User: One glutamate on this target's helices has five side chains of the starting nanobody gathered around it. I'd like to know what such a site rewards. The target is a DUF4890 domain-containing protein from Chryseobacterium sp. CH21.
Target sequence: MSCSGDKKKGIDYNKFKTEVKLTAEQEKSFNEITAKYQQLQEQNFQAAKAQGGNMDRVALGIKNEELRAQQSIEMATVLDAPQMEKFNKFIDEIPEKDRDMTMHC
Starting nanobody: QVQLVESGGGLVQAGGSLRLSCGASGTTFRNSYLGWYRQASGKQRELVASISSDGTTIYADSVKGRFTISRDNAKNTVYLQMNSLKPEDTAVYYCKAVRFDDYGSERYWGQGTQVTVSS

This is the structural model for those sequences.
Amino acid sequence: MSCSGDKKKGIDYNKFKTEVKLTAEQEKSFNEITAKYQQLQEQNFQAAKAQGGNMDRVALGIKNEELRAQQSIEMATVLDAPQMEKFNKFIDEIPEKDRDMTMHC
Amino acid sequence: QVQLVESGGGLVQAGGSLRLSCGASGTTFRNSYLGWYRQASGKQRELVASISSDGTTIYADSVKGRFTISRDNAKNTVYLQMNSLKPEDTAVYYCKAVRFDDYGSERYWGQGTQVTVSS
């Protein structure tokens, strides 16, 4: 039970899409890639949670950086250079703990 | 404060090799995710290779089989061995570190080192 925490959410890519115009073909691929990696990040979170005791946030952070690297490789096949630069900046500006955060009482 | 300093860049002929090093001051690499990125003129900065604290590596498809990332936590250093270099590997190469603790993460970039591969 969360005492006073915010709702936990995956990354909100709508903010990125508002700033960056994607073609219809790009947006389809973008949505597929982001949905894939959000699902994989959720799997990392659930695995870390299932180990019991205090969650090992360092290990979780490292696993999620591995996913971010893989996502960057896939996304580079879809976005052009200026779009990809903005995407990487968007991802880098999301604090790691906001994606992993669970309120602790 | 935290500084990452790359070295080992330079001019090399196609087919040649270079070894890049990135050393840190003001932090340790022990709990860090480390990576090498590159940026060619007029292009996006792209991941080349990364290595996690347990030694797991990820490589861009364009460098697999030619480049090897490694780390030496005792020397607080990450390396990129680049073999069979091609002109398209010409870029500024950047070291990145993401340090984790129980409270979050911090991200650091080096200033970059130029690698130029002539045909």

Model: That residue is the target's Glu66, and the binder's Tyr33, Ser52, Asp54, Thr56 and Ile58 all sit close to it. CDR3 covers neighboring ground: Phe100 lies against Val58, Gly61, Ile62 and Glu65, while Lys96 and Arg107 pair with Asp92 and Glu65. Every structure here, and every gain, loss or tie, is a computed estimate and not a measurement. Residues are numbered straight along each chain, not by an antibody scheme.

User: Start with Ser53Val + Phe100Asn + Tyr103Ile, one swap in CDR2 and two in CDR3. Does this give the binder better affinity than the parent has?

Model: No, much poorer predicted affinity, so the parent stays. Ser53 only grazes Ile62 and Tyr103 holds no steady contact, but Phe100 is a broad aromatic patch on the target's Val58, Gly61, Ile62 and Glu65. The new design has no reliable modelled pose. Small, polar asparagine probably fills that greasy spot poorly, though the three swaps can't be separated.

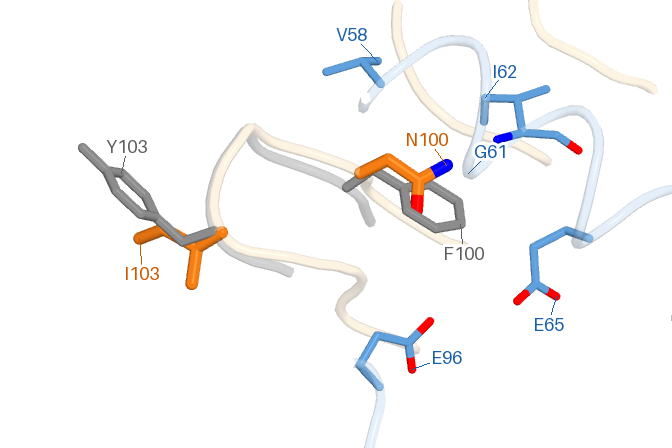
Phe100Asn and Tyr103Ile are shown near the target's Val58, Gly61, Ile62, Glu65 and Glu96, with the old side chains gray, the new ones orange and the target blue. Throughout, dashed lines are the polar contacts of just the one model drawn; a bond that most other predictions lack is treated as absent in the text.

User: Does Tyr33Arg, in CDR1, reduce affinity for the target?

Model: Yes, predicted affinity seems to decrease, and the parent is kept. Tyr33 rests on the target's Glu65 and Glu66; with Arg33 the complex can't be placed with confidence. Charge alone would favor arginine beside two glutamates, so the contacts don't explain this loss.

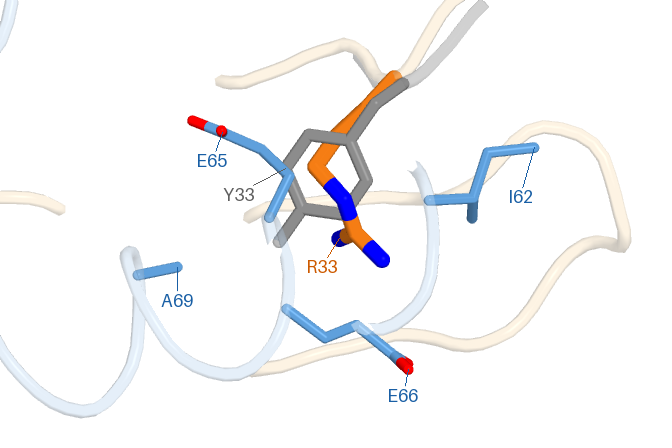
Tyr33Arg is shown near the target's Ile62, Glu65, Glu66 and Ala69.

User: Does Ser52Thr, in CDR2, improve binding?

Model: No, it's predicted to make binding worse, and the parent stands. Ser52 hydrogen-bonds to the target's Glu66. Threonine also carries a hydroxyl, so the chemistry is largely kept, but the model gives no trustworthy pose in which to look for the cause.

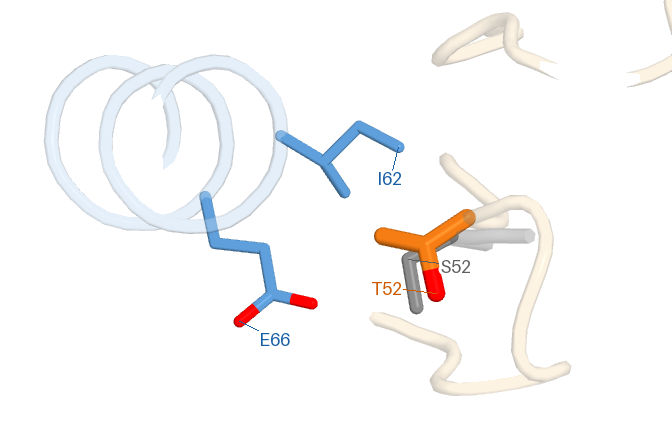
Ser52Thr is shown near the target's Ile62 and Glu66.

User: Suppose someone swapped in Ile58Asn, also in CDR2. Would that be an upgrade?

Model: No, a predicted downgrade; the parent doesn't change. Ile58 lies against Glu66, with Ala69, Gln70 and Ile73 nearby on the target. The asparagine version has no dependable pose. A likely reason is that a polar side chain replaces a greasy one beside a partly greasy surface.

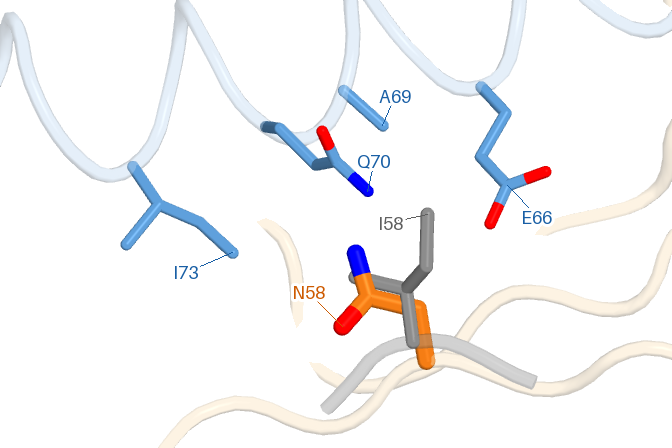
Ile58Asn is shown near the target's Glu66, Ala69, Gln70 and Ile73.

User: Is binding better after Tyr103Asp, in CDR3, or not?

Model: Not better; predicted binding is about unchanged, and the parent remains. Neither Tyr103 nor Asp103 keeps a steady contact with the target, which fits a tie. The model does lose the salt bridge between the binder's Lys96 and the target's Asp92, and the contacts don't show what makes up for it.

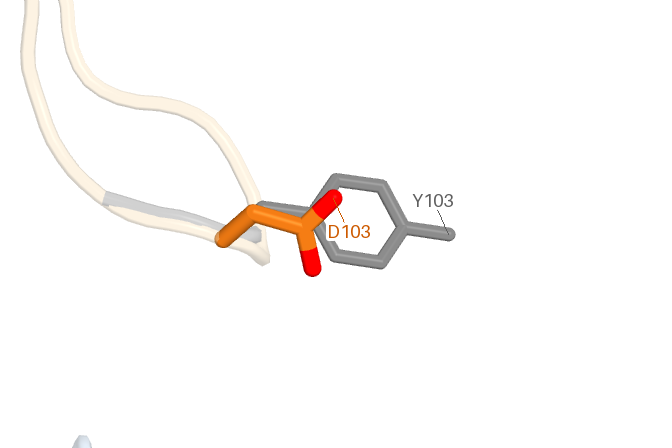
Tyr103Asp is shown, with no target residue close enough to be drawn.

User: Does Arg107Glu, at the end of CDR3, give better affinity than the parent has?

Model: No, poorer predicted affinity, so the parent holds. Arg107 forms a salt bridge with the target's Glu65, despite having Arg68 and Arg99 close by. Glutamate reverses the charge, probably turning that attraction into repulsion. No confident arrangement of the new complex emerges.

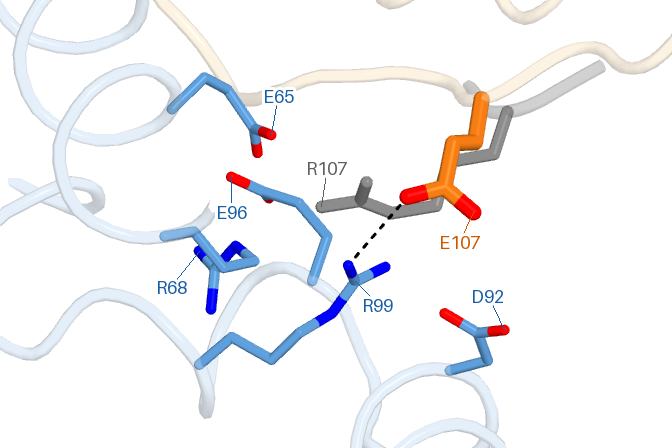
Arg107Glu is shown near the target's Glu65, Arg68, Asp92, Glu96 and Arg99.

User: Does Thr56Tyr + Ile58His + Tyr103Phe reduce affinity?

Model: Yes, predicted affinity seems to drop sharply, and the parent stays. Thr56 and Ile58 both rest on the target's Glu66, while Tyr103 has no steady partner. The model can't settle on a pose for the triple swap. Histidine is more polar than isoleucine, which may hurt as asparagine did at 58, but tyrosine's extra bulk at 56 could matter too.

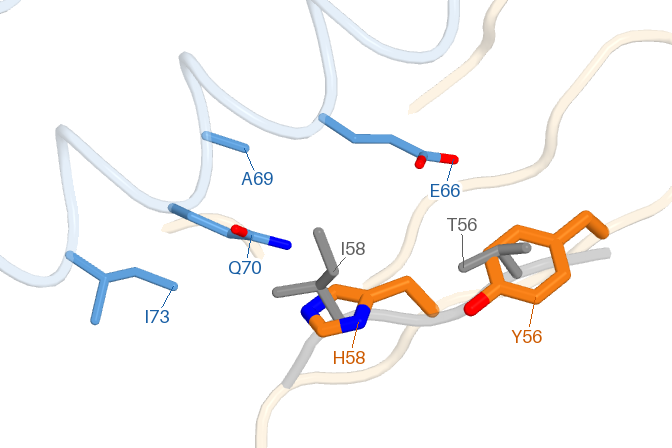
Ile58His and Thr56Tyr are shown near the target's Glu66, Ala69, Gln70 and Ile73.

User: Does Ser52Thr + Thr56Pro + Ser105Asp improve binding?

Model: No, it's predicted to be roughly neutral, so the parent is unchanged. Thr52 keeps the hydrogen bond to the target's Glu66 and adds packing on Ile62. Pro56 hardly meets Glu66, where Thr56 had rested on it. Asp105 gains a salt bridge with Arg99 but sits near Glu96, a like charge. Gains and losses may simply offset.

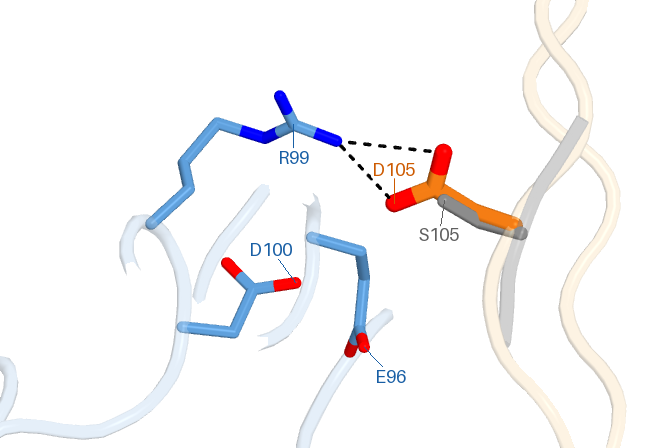
Ser105Asp is shown near the target's Glu96, Arg99 and Asp100.

User: Suppose someone swapped in Asp54Tyr + Thr56Ala + Ser105Asp. Would that be an upgrade?

Model: Yes, a predicted upgrade, and this design becomes the parent. Asp54 had been an acid facing the target's acidic Glu66; Tyr54 packs on Ile62 instead. Ala56 makes less contact with Glu66 than threonine did. Asp105 again pairs with Arg99 and again sits near Glu96. Relief of the acid-acid repulsion at 54 is a plausible reason, but no design isolates it.

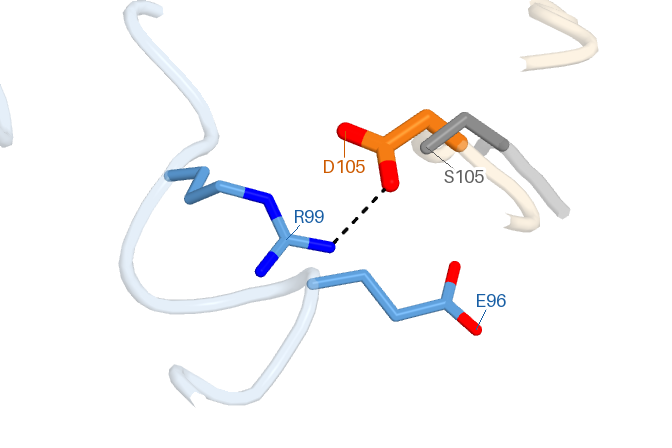
Ser105Asp is shown near the target's Glu96 and Arg99.

User: Is binding better after Tyr59Asp + Asp101Glu + Asp105Gly, or not?

Model: Not. It's predicted to be worse, and the parent stays. Gly105 has no side chain to make the salt bridge with the target's Arg99, leaving only a backbone hydrogen bond. Position 59 loses a slight touch on Ile73, and Glu101 grazes Val58 just as Asp101 did. Asp102 and Tyr103 gain packing on Arg57. The lost salt bridge may outweigh that, though the swaps came together.

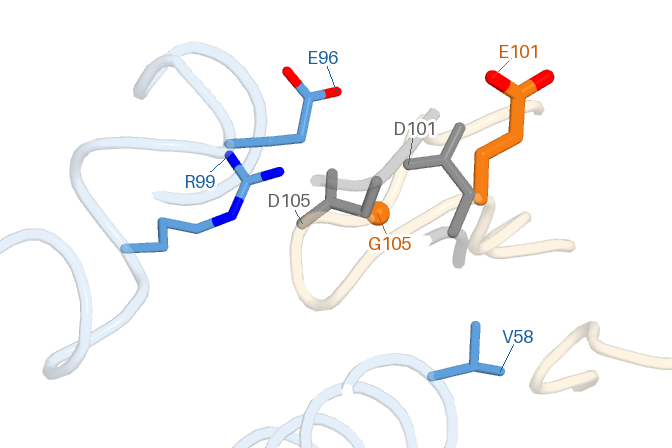
Asp105Gly and Asp101Glu are shown near the target's Val58, Glu96 and Arg99.

User: Does Ser50Asp + Ser52Arg + Tyr54Asp, all in CDR2, give better affinity than the parent has?

Model: No, much poorer predicted affinity; the parent is kept. Ser50 and Ser52 touch the target's Ala69 and Ile62 only lightly, while Tyr54 packs on Ile62. The new design has no pose worth trusting. Putting an acid back at 54, near Glu66, may contribute, but the blame can't be divided.

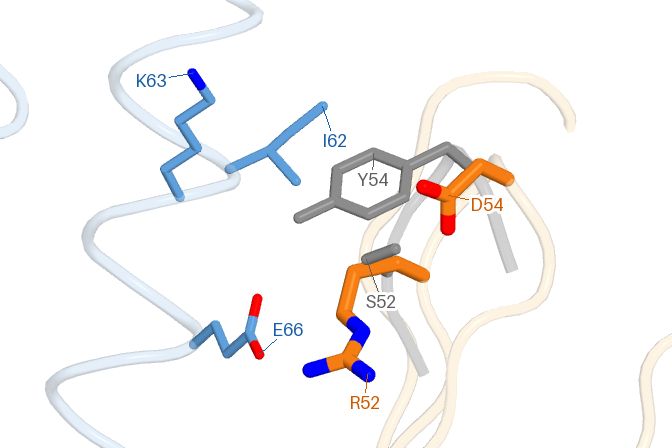
Ser52Arg and Tyr54Asp are shown near the target's Ile62, Lys63 and Glu66.

User: Does Lys96Arg, in CDR3, reduce affinity?

Model: No, predicted affinity seems to increase, and this design is the new parent. Arginine keeps the positive charge and the salt bridge with the target's Asp92. The binder's Tyr33 also gains packing on Ile62. The contacts at 96 itself look alike before and after, so they don't fully explain the gain.

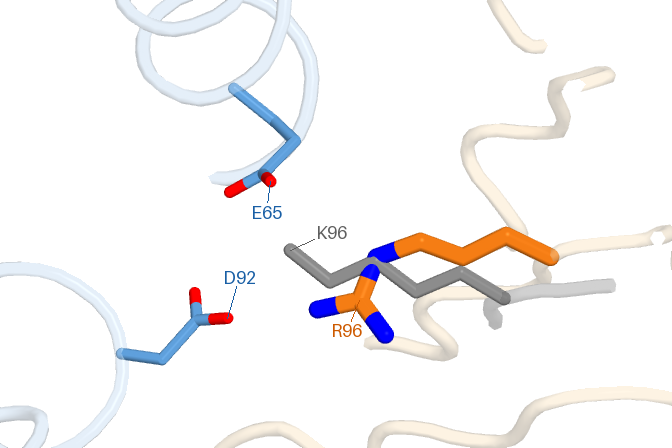
Lys96Arg is shown near the target's Glu65 and Asp92.

User: Does Tyr33Val improve binding?

Model: No, it's predicted to be roughly neutral, so the parent stays. Tyr33 now packs on the target's Ile62, Glu65, Glu66 and Ala69; Val33 keeps only Ile62 and Glu65. Meanwhile Ser52 gains a hydrogen bond to Glu66, and Tyr54 loses its own but packs on Ala59. The smaller side chain's losses may be balanced by these shifts.

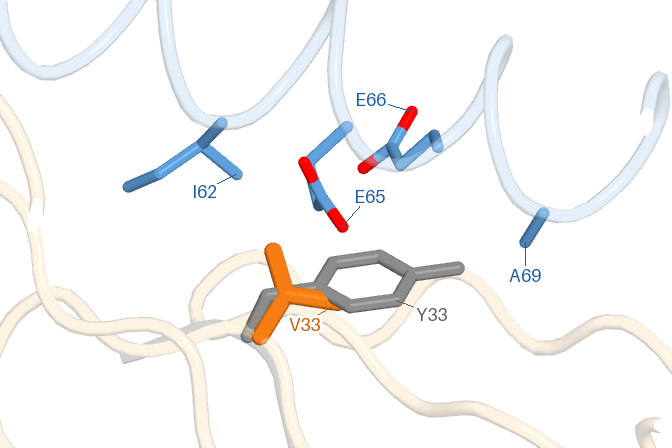
Tyr33Val is shown near the target's Ile62, Glu65, Glu66 and Ala69.

User: Suppose someone swapped in Phe100Leu + Gly104Arg + Arg107Ser. Would that be an upgrade?

Model: No, a large predicted downgrade, and the parent holds. Phe100 covers the target's Val58, Gly61, Ile62 and Glu65, and Arg107 now pairs with both Glu65 and Asp92. Leucine is greasy but not aromatic, and serine has no charge. Losing Arg107's salt bridges is a likely factor, but the complex has no firm modelled pose and the swaps are entangled.

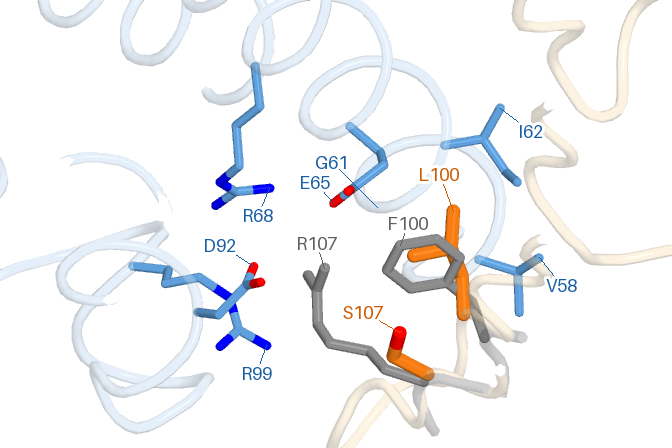
Phe100Leu and Arg107Ser are laid onto the earlier design's pose, near the target's Val58, Gly61, Ile62, Glu65, Arg68, Asp92 and Arg99.

User: Is binding better after Asn31Asp + Ser32Thr + Ser52Val, or not?

Model: Not. It's predicted to be worse, and the parent is unchanged. Asp31 still packs on the target's Val58, and Val52 gains packing on Ile62 and Glu66. But the binder's Tyr33 loses its hold on those same two residues, which may cost more than Val52 brings. The three swaps aren't separated.

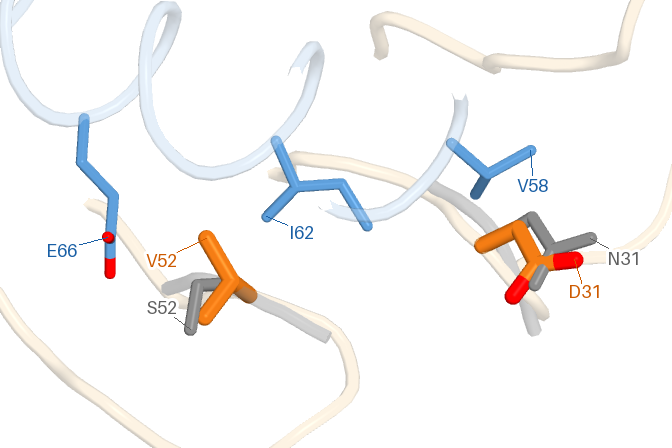
Asn31Asp and Ser52Val are shown near the target's Val58, Ile62 and Glu66.

User: Does Tyr33Val + Tyr54Lys + Arg107Pro give better affinity than the parent has?

Model: No, much poorer predicted affinity, so the parent stays. Tyr33Val alone was about neutral, which points to the other two swaps or the combination. Tyr54 packs on the target's Ile62 and hydrogen-bonds to Glu66; Arg107 pairs with Glu65 and Asp92. Proline can't supply that charge, a probable part of the loss. No convincing pose is modelled.

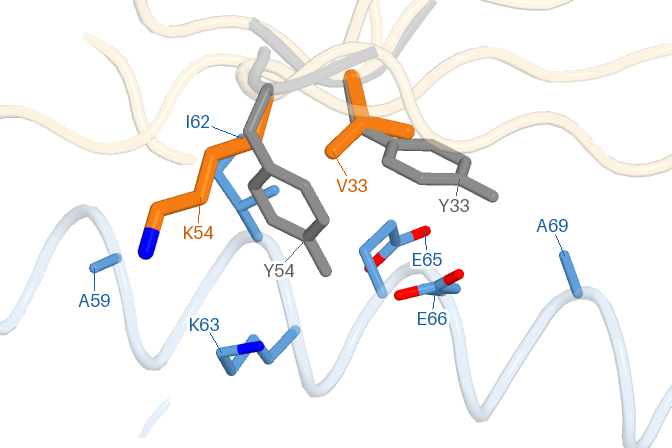
Tyr33Val and Tyr54Lys are laid onto the earlier design's pose, near the target's Ala59, Ile62, Lys63, Glu65, Glu66 and Ala69.

User: Does Val98Thr + Asp102Ser + Arg107Gly, all in CDR3, reduce affinity?

Model: Yes, predicted affinity seems to fall steeply, and the parent remains. Val98 packs on the target's Glu65, and Asp102 only brushes Arg57 and Val58. Arg107's salt bridges to Glu65 and Asp92 can't survive as glycine, which probably matters most, though the design doesn't prove it. Its pose is unreliable too.

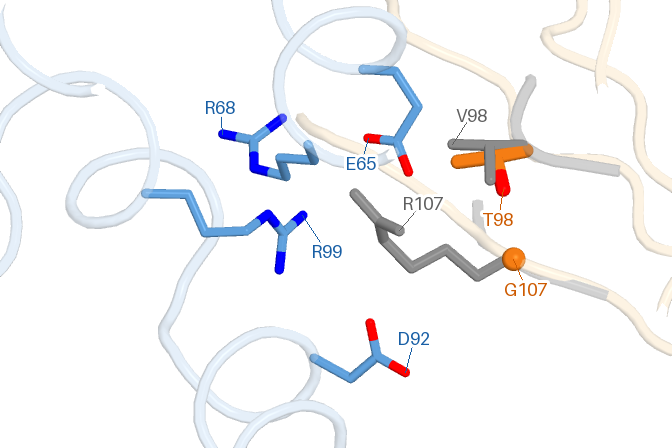
Arg107Gly and Val98Thr are laid onto the earlier design's pose, near the target's Glu65, Arg68, Asp92 and Arg99.

User: Does Tyr33Val + Ile58Val improve binding?

Model: Yes, it's predicted to, and this design becomes the parent. Ile58 packed on the target's Glu66 and Gln70; Val58 packs on Ala69, Gln70 and Ile73, a greasier set. Val33 keeps Ile62 and Glu65, and Ser52 again hydrogen-bonds to Glu66. Since Tyr33Val alone was neutral, the gain likely needs Ile58Val, by itself or together with Val33.

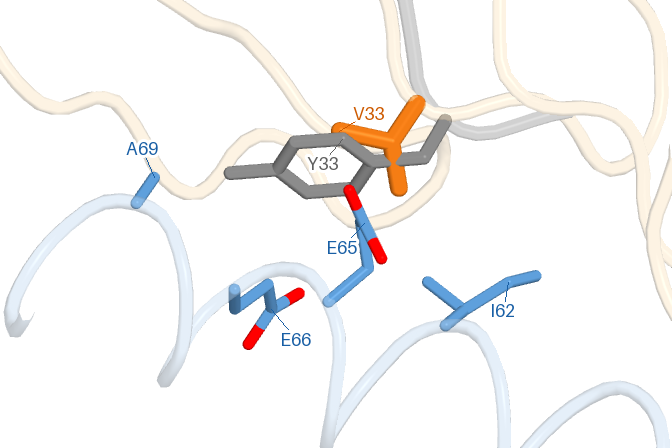
Tyr33Val is shown near the target's Ile62, Glu65, Glu66 and Ala69.

User: So which design is best overall?

Model: That last one. It is predicted to be far better than the start, with moderate confidence in its modelled interface.
Best design: QVQLVESGGGLVQAGGSLRLSCGASGTTFRNSVLGWYRQASGKQRELVASISSYGATVYADSVKGRFTISRDNAKNTVYLQMNSLKPEDTAVYYCRAVRFDDYGDERYWGQGTQVTVSS

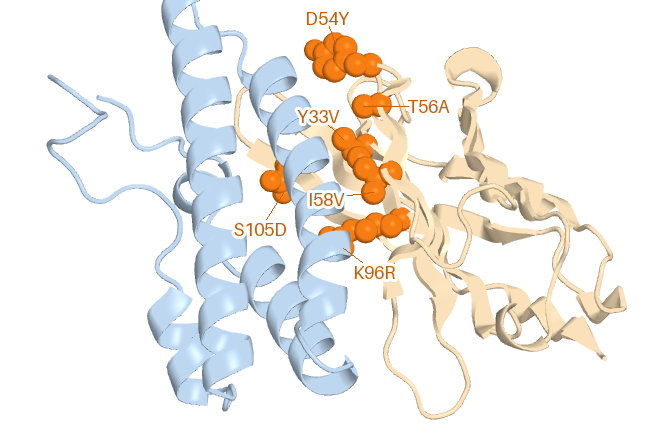
The whole complex is shown with the target pale blue, the binder pale orange and the side chains that differ from the start as orange spheres.

User: What does this target want from a binder?

Model: The predictions favor greasy contacts set among well-placed charges. In CDR3, keep a positive charge at 107 for Glu65 and Asp92: glutamate there loses by itself, and every design with serine, proline or glycine there loses heavily, though alongside other swaps. Arginine at 96 is favored over lysine for Asp92. Phenylalanine at 100 suits the patch around Val58 and Ile62; asparagine and leucine appear only in losing combinations, so its importance is likely but not isolated. Aspartate at 105 can pair with Arg99, but its own benefit is unsettled.

In CDR2, position 58 wants a compact, greasy side chain against Ala69 and Ile73. Valine looks best, and asparagine is worth avoiding. At 54, tyrosine on Ala59 and Ile62 seems better than an acid facing Glu66, although each test there included other swaps. Serine at 52 is a sound default for Glu66, since threonine alone is predicted to hurt. In CDR1, position 33 accepts tyrosine or valine but not arginine, a reminder that adding positive charge near a glutamate isn't enough. Leu47 and Gln44 also touch the target, around Ala69, Ile73 and Ala81, but no swap tests them.